The starting design is a nanobody against the cystatin domain of Arabidopsis thaliana cysteine proteinase inhibitor 7. It lies along a target helix and the neighbouring strand, using both its CDR loops and its framework.

Target sequence: GGFSDSKNDWNGGKEIDDIALFAVQEHNRRENAVLELARVLKATEQVVAGKLYRLTLEVIEAGEKKIYEAKVWVKPWMNFKQLQEFKNII

Starting design: EVQLLESGGGEVQPGGSLRLSCAASGFTDNSGYSSWYRQAPGKQREWVSYISSGGSTGYAESVKGRFTISRDNAKNTLYLQMSSLRAEDTAVYYCAKPYRYRDSDGRVPIRTVWGQGTLVTVKP

A model of the two together, with the target as the first chain:
Amino acid sequence: GGFSDSKNDWNGGKEIDDIALFAVQEHNRRENAVLELARVLKATEQVVAGKLYRLTLEVIEAGEKKIYEAKVWVKPWMNFKQLQEFKNII
Amino acid sequence: EVQLLESGGGEVQPGGSLRLSCAASGFTDNSGYSSWYRQAPGKQREWVSYISSGGSTGYAESVKGRFTISRDNAKNTLYLQMSSLRAEDTAVYYCAKPYRYRDSDGRVPIRTVWGQGTLVTVKP
Repeated sequence: GGFSDSKNDWNGGKEIDDIALFAVQEHNRRENAVLELARVLKATEQVVAGKLYRLTLEVIEAGEKKIYEAKVWVKPWMNFKQLQEFKNII
Repeated sequence: EVQLLESGGGEVQPGGSLRLSCAASGFTDNSGYSSWYRQAPGKQREWVSYISSGGSTGYAESVKGRFTISRDNAKNTLYLQMSSLRAEDTAVYYCAKPYRYRDSDGRVPIRTVWGQGTLVTVKP
């Protein structure tokens, strides 16, 4: 029962990619940064009022690959997304 | 080969308007966000706006209410309508679009494709 890898596109895969891109772009907005999403390594979700996604992201920062964790709260019926956490993890 | 081509830049007076275009070619799916960035002389490139595949948008605080991002899927073209332009909006504007690249083992890495930029000059 291993970790589901990048071959699993999480078949809402465009939705997960969109949420990940939102997280990176919101971080860039807040910090005036230019991080680039390279790929989503892992996504888990928790049912709340909406969904709370925890994403493990491979990011390009200053030409180097780094790993970040992001939390994004999503209420699809309201077209609402909110970045709650974005941090480098090594 | 995927490519993005910006156009629509030029000189404008303060308070004026411009519409930037970004024509996309070679993309095989419509995944992810499309974005505008800008780089003013002597400054780092900064994010301006995005539009998601579902049509959700976001804007930098410095441009909210003045700039509008939109997309024409039939023409594979991204737009940035700029209004109430100010001297601080002077910059080279770049569009950026993620490309979901399929490799031989079924992984779907994402790469960012950038245009070459279009210069917007707002006269002082």

Numbering runs sequentially along each chain rather than by an antibody scheme. Binder Tyr33 rests on the helix at Leu21, Phe22 and Gln25, binder Arg100 pairs with target Asp17, and binder Ile110 hydrogen-bonds, backbone to backbone, with Ala38 of the target strand. All structures and binding outcomes here are computer predictions, not measurements.

Problem: Binder Pro109, in CDR3, only grazes target Ala38 and Arg39. Is Pro109Glu expected to enhance or reduce affinity?

Solution: It is expected to enhance it greatly, and this variant becomes the current lead. Glu109 forms a salt bridge with target Arg39, while binder Ile110 and Trp114 gain contacts. Exchanging rigid proline for a flexible polar residue may matter more than the charge itself.

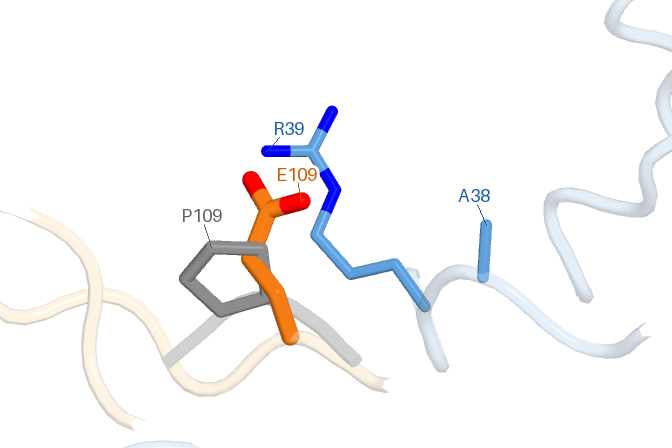
Pro109Glu beside target Ala38 and Arg39, with the old side chain gray, the new one orange and target residues blue. In every panel, a dashed line is a polar contact in that particular model; the text counts only contacts that most of the models share.

Problem: Binder Tyr33 covers target Leu21, Phe22 and Gln25, and binder Arg102 brushes target Trp10. Do Tyr33Val and Arg102Ile together bring stronger binding?

Solution: No; predicted binding roughly matches the current lead, which stays. Val33 loses target Phe22 while Ile102 settles against Trp10, so a loss and a gain may cancel.

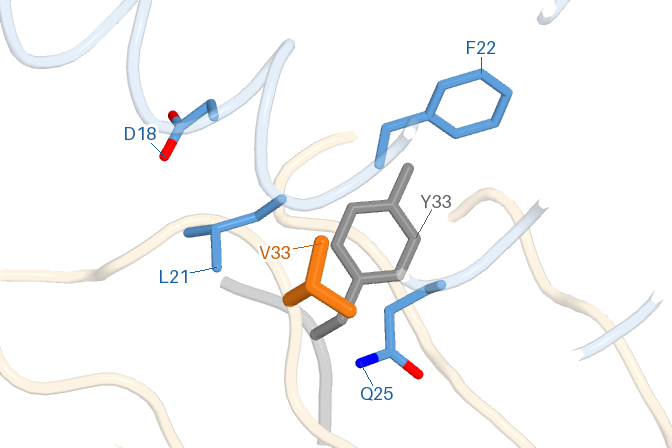
Tyr33Val with target Asp18, Leu21, Phe22 and Gln25.

Problem: Is binding better after Arg102Trp alone, at that glancing CDR3 contact with target Trp10, or not?

Solution: Not better; the prediction is essentially unchanged. Trp102 lies against target Trp10, but packing there apparently adds little.

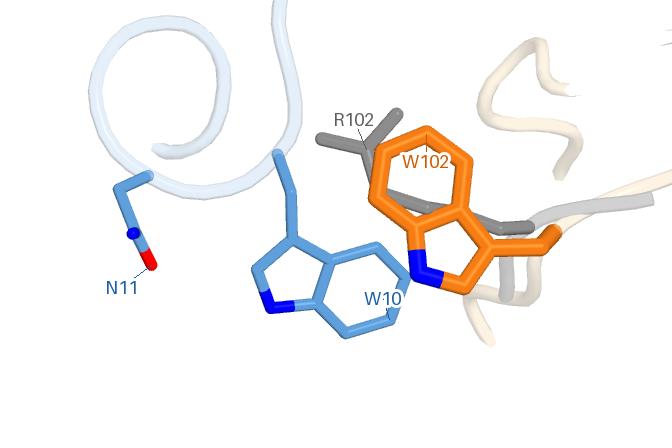
Arg102Trp with target Trp10 and Asn11.

Problem: Binder Glu109 pairs with target Arg39. Should we expect Glu109Trp to raise or lower affinity?

Solution: It is expected to lower it, so glutamate stays. Trp109 leans on Arg39 without a salt bridge, and binder Tyr33, Tyr50 and Ile110 lose helix contacts. The bulky ring may shift how the nanobody sits.

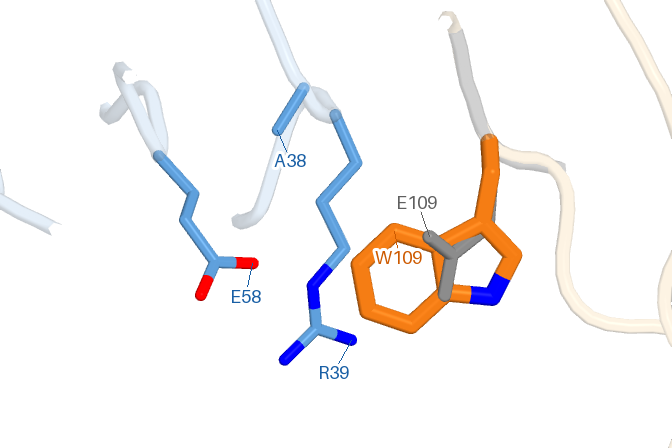
Glu109Trp with target Ala38, Arg39 and Glu58.

Problem: Binder Ser34, in CDR1, has no lasting contact with the target. Does Ser34Gln strengthen binding?

Solution: No, modelled binding weakens. Gln34 makes no steady contact either, but binder Tyr37 and Trp47 lose hydrogen bonds to target Asn28 and Asn32. The effect is presumably indirect, perhaps through crowding within the nanobody.

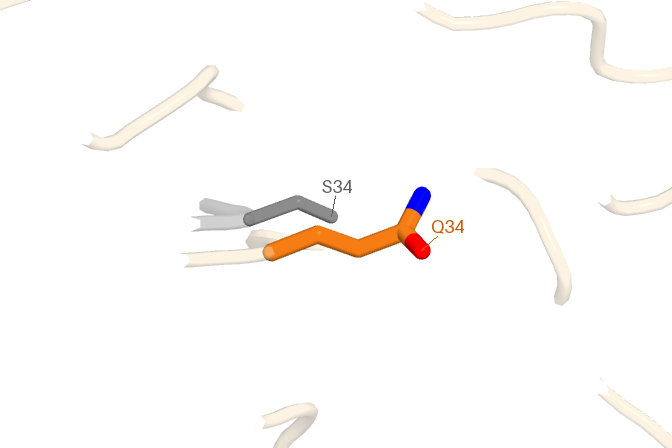
Ser34Gln, with no target residue near enough to draw.

Problem: Binder Tyr33 sits on the helix, sharing target Leu21 with Pro98 of CDR3. Is binding better after Tyr33Trp plus Pro98Val?

Solution: It is predicted to be about the same, and the pair is set aside. Trp33 adds a hydrogen bond to target Asp18, and Val98 keeps Leu21. Binder Arg100 and Ile110 lose some packing on the helix, possibly offsetting the gain.

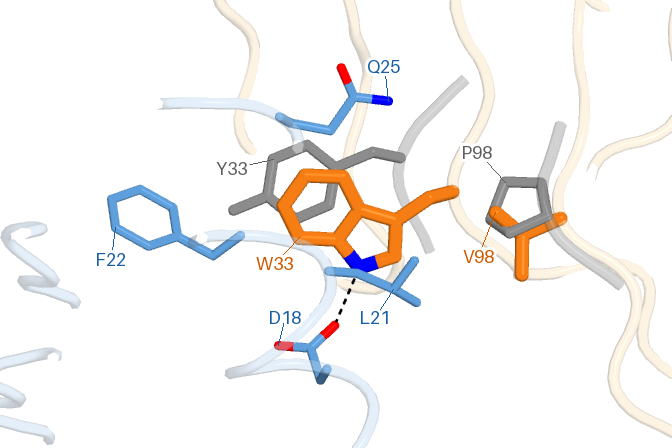
Tyr33Trp and Pro98Val with target Asp18, Leu21, Phe22 and Gln25.

Problem: Binder Ile110 spans helix and strand, touching target Asp17, Leu21, Leu37 and Ala38. Is Ile110Leu expected to be affinity-enhancing or affinity-reducing?

Solution: Expected to be neither. Leu110 lets go of Asp17 but keeps the other contacts, including the backbone bond, as seems reasonable for a similar hydrophobic residue. Binder Glu109 loses its salt bridge without evident cost.

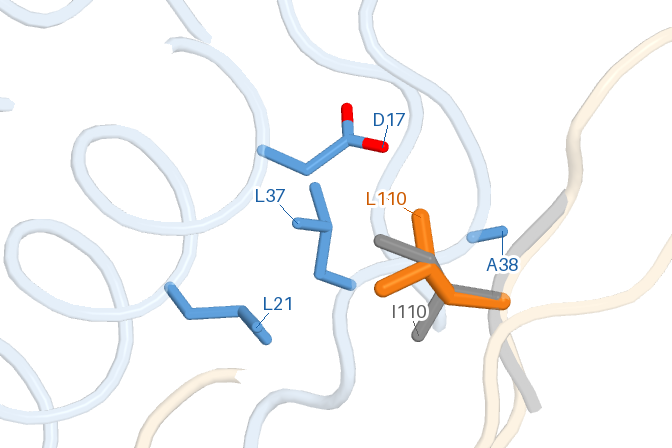
Ile110Leu with target Asp17, Leu21, Leu37 and Ala38.

Problem: Binder Arg107, in CDR3, puts a positive charge near target Arg39. Does the reversal Arg107Glu give stronger binding than the current lead?

Solution: No, predicted binding weakens slightly. Glu107 hydrogen-bonds to target Ser4 and forms a salt bridge with Lys7, but framework bonds to target Asn28 and Asn32 disappear. The new attachment may come at the main interface's expense.

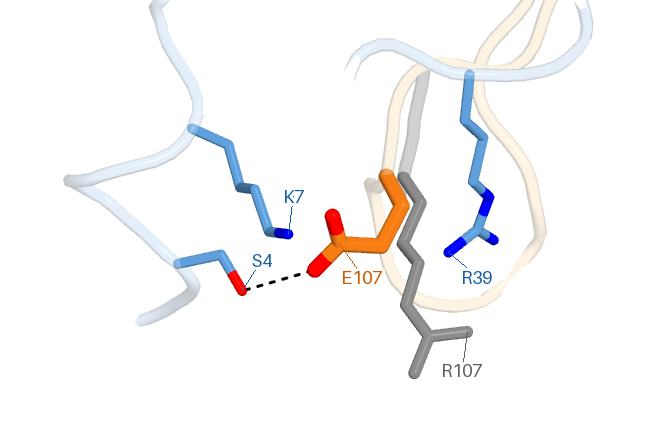
Arg107Glu with target Ser4, Lys7 and Arg39.

Problem: Binder Tyr33 still lies across target Leu21, Phe22 and Gln25. Is binding better after Tyr33Trp by itself, or not?

Solution: Better, yes, by prediction, and this becomes the current lead. Trp33 keeps those contacts and adds packing and a hydrogen bond with target Asp18. Its broad ring and NH donor probably suit this partly oily, partly acidic helix face. Pro98Val seems to have masked the benefit earlier.

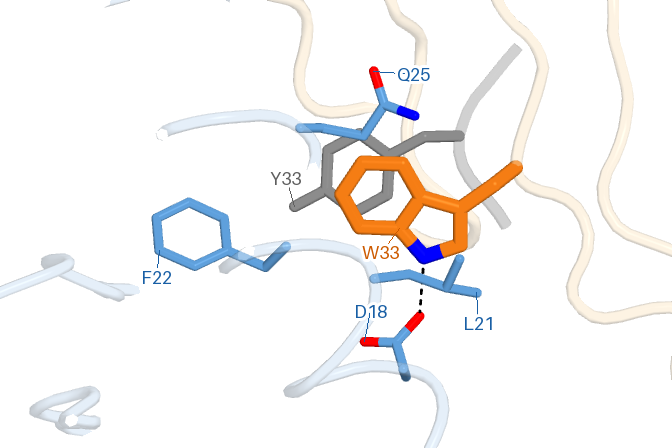
Tyr33Trp with target Asp18, Leu21, Phe22 and Gln25.

Problem: Binder Pro98 touches target Leu21, and binder Ile110 now touches target Asp17, Leu37 and Ala38. Are Pro98Val and Ile110Phe together expected to enhance or reduce affinity?

Solution: Expected to enhance it, so both enter the current lead. The new residues keep the same partners, while binder Trp114 gains contacts with target Val34 and Glu36. They may fill the space more snugly, though neither replacement can be credited alone.

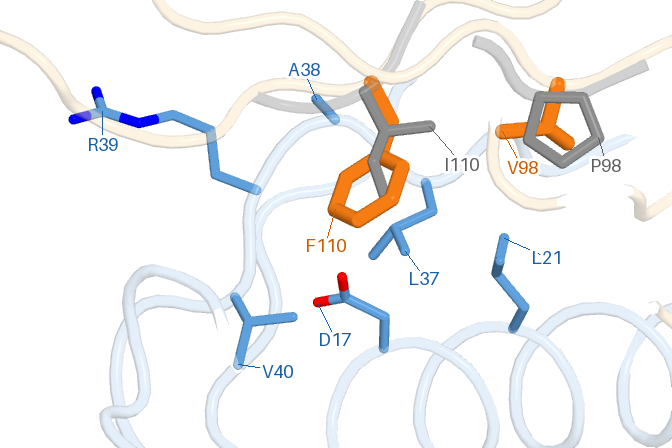
Pro98Val and Ile110Phe with target Asp17, Leu21 and Leu37 through Val40.

Problem: Binder Arg107 remains near the like charge of target Arg39. Does removing its side chain with Arg107Gly tighten binding?

Solution: No; computed binding stays level. Gly107 merely skims target Trp10, and the result suggests that the repulsion costs little.

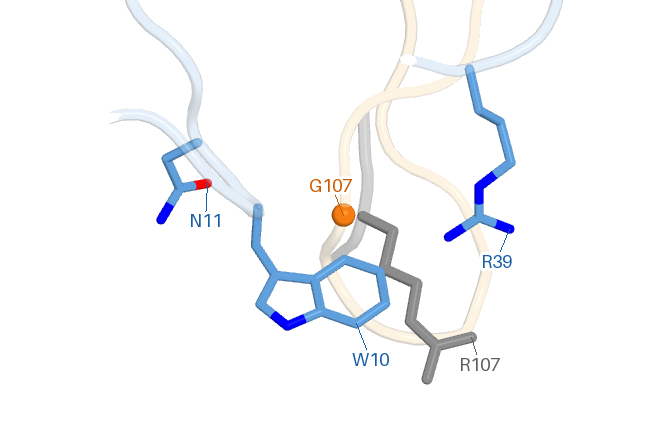
Arg107Gly with target Trp10, Asn11 and Arg39.

Problem: Take the same binder arginine, beside target Arg39. Is binding better after Arg107Tyr?

Solution: The prediction hardly moves, so Arg107 stays. Tyr107 bonds to the backbone of target Phe3 and rests against Ser6, Lys7 and Arg39. These mostly peripheral contacts appear to be worth little.

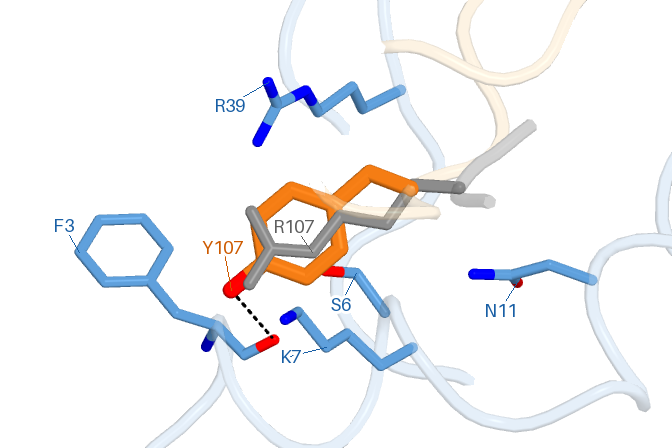
Arg107Tyr with target Phe3, Ser6, Lys7 and Arg39.

Problem: Binder Trp33 engages target Asp18, Leu21, Phe22 and Gln25. With Val98 and Phe110 present, should Trp33Tyr raise or lower affinity?

Solution: It is expected to lower it. Tyr33 holds only Leu21 and Phe22, supporting the idea that tryptophan's greater reach along the helix matters.

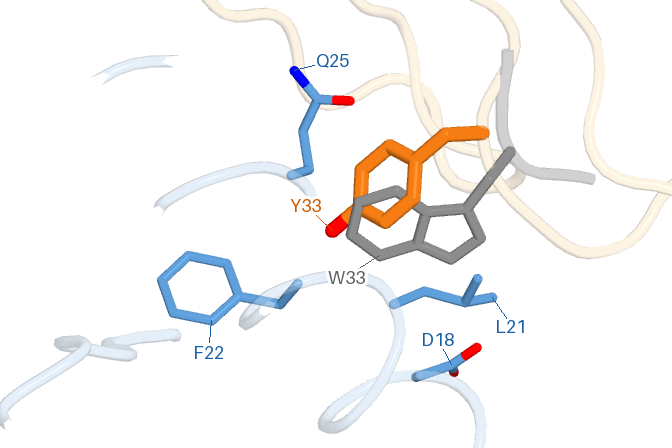
Trp33Tyr with target Asp18, Leu21, Phe22 and Gln25.

Problem: Binder Arg100 bonds to target Asp17 and the Gly12 backbone, while binder Phe110 meets target Asp17, Leu37 and Ala38. Do Arg100Lys and Phe110Trp bring stronger binding?

Solution: No, predicted binding weakens sharply. Lys100 keeps the Asp17 salt bridge but trades target Gly12 for Ser4 and Asp5, and Trp110 adds target Leu21. Binder Trp33 loses its hold on target Asp18, suggesting a disturbed fit for which either replacement, or both, could be responsible.

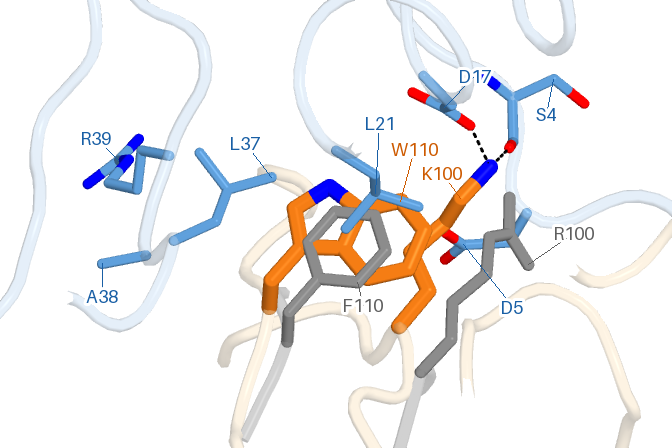
Arg100Lys and Phe110Trp with target Ser4, Asp5, Asp17, Leu21, Leu37 and Ala38.

Problem: Binder Phe110 sits among target Asp17, Leu37 and Ala38. Is binding better after Phe110Met, or not?

Solution: Not; it is modelled as worse. Met110 keeps the backbone bond and reaches target Leu21, but no longer packs against Ala38. A flexible chain may fill this site less well than a flat ring.

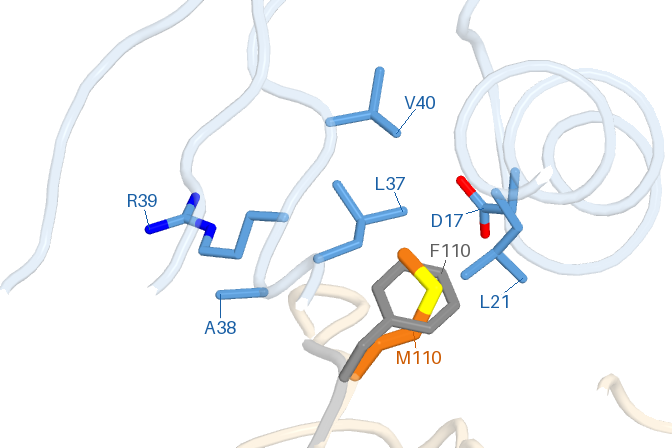
Phe110Met with target Asp17, Leu21 and Leu37 through Val40.

Problem: Binder Ser31, in CDR1, has no stable partner, and binder Val108 lightly brushes target Asn11, Gly12, Ala38 and Arg39. Are Ser31Tyr and Val108Gln expected to enhance or reduce affinity?

Solution: Expected to do neither. Tyr31 engages target Asp17, Asp18 and Leu21, and Gln108 meets target Asn11. Hydrogen bonds lost by binder Tyr37, Trp47 and Ser53 may balance these gains.

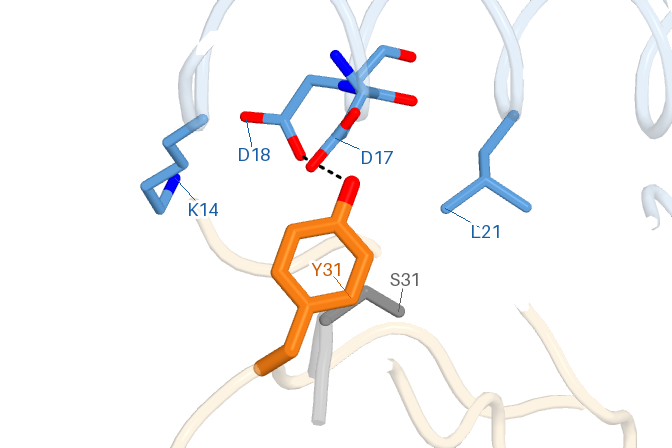
Ser31Tyr with target Lys14, Asp17, Asp18 and Leu21.

Problem: Binder Arg100 links target Gly12 and Asp17. Does Arg100Tyr strengthen binding?

Solution: No, computed binding weakens. Tyr100 turns to target Phe3 and Lys7, which probably cannot make up for the lost salt bridge and backbone bond.

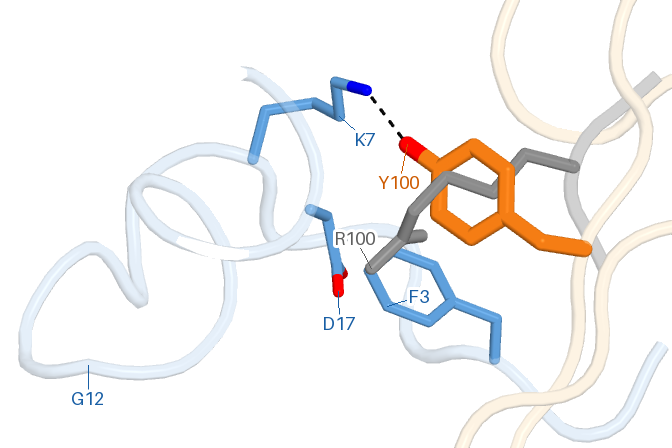
Arg100Tyr with target Phe3, Lys7, Gly12 and Asp17.

Problem: In the current lead, binder Glu109 simply rests against target Arg39. Is binding better after Glu109Arg?

Solution: Not better; it is predicted to be about equal. Arg109 still lies against Arg39 despite their like charges and finds a salt bridge with target Glu58. Either charge seems acceptable here.

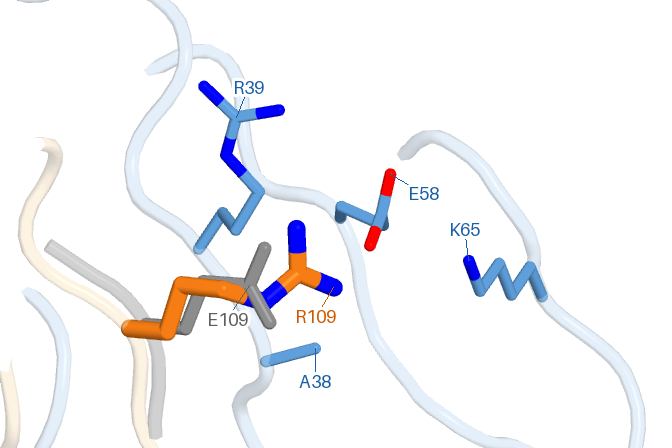
Glu109Arg with target Ala38, Arg39, Glu58 and Lys65.

The best design overall carries Tyr33Trp, Pro98Val, Pro109Glu and Ile110Phe. It is predicted to bind far better than the start, with a confidently modelled interface.

Final design: EVQLLESGGGEVQPGGSLRLSCAASGFTDNSGWSSWYRQAPGKQREWVSYISSGGSTGYAESVKGRFTISRDNAKNTLYLQMSSLRAEDTAVYYCAKVYRYRDSDGRVEFRTVWGQGTLVTVKP

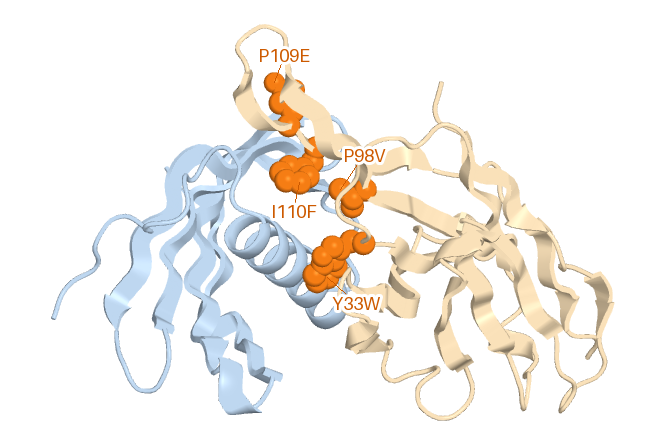
The final complex, with the target pale blue, the binder pale orange and side chains that differ from the start as orange spheres.

What does this target want from a binder? The predictions favor tryptophan at binder position 33, covering the target helix from Asp18 to Gln25, and arginine at 100, holding target Asp17 and Gly12. They favor phenylalanine at 110, between helix and strand, in company with valine at 98. At 109 they prefer a long, flexible side chain of either charge. Binder framework residues Tyr37, Trp47 and Trp114, never varied here, complete the interface between target Gln25 and Glu36.

In the binder, the predictions argue against proline or tryptophan at 109, glutamine at 34, tyrosine at 100, methionine at 110, and Lys100 combined with Trp110. Extra contacts from positions 102 and 107 bring no predicted gain, so a close fit on the helix and strand appears to count for more than a wider footprint.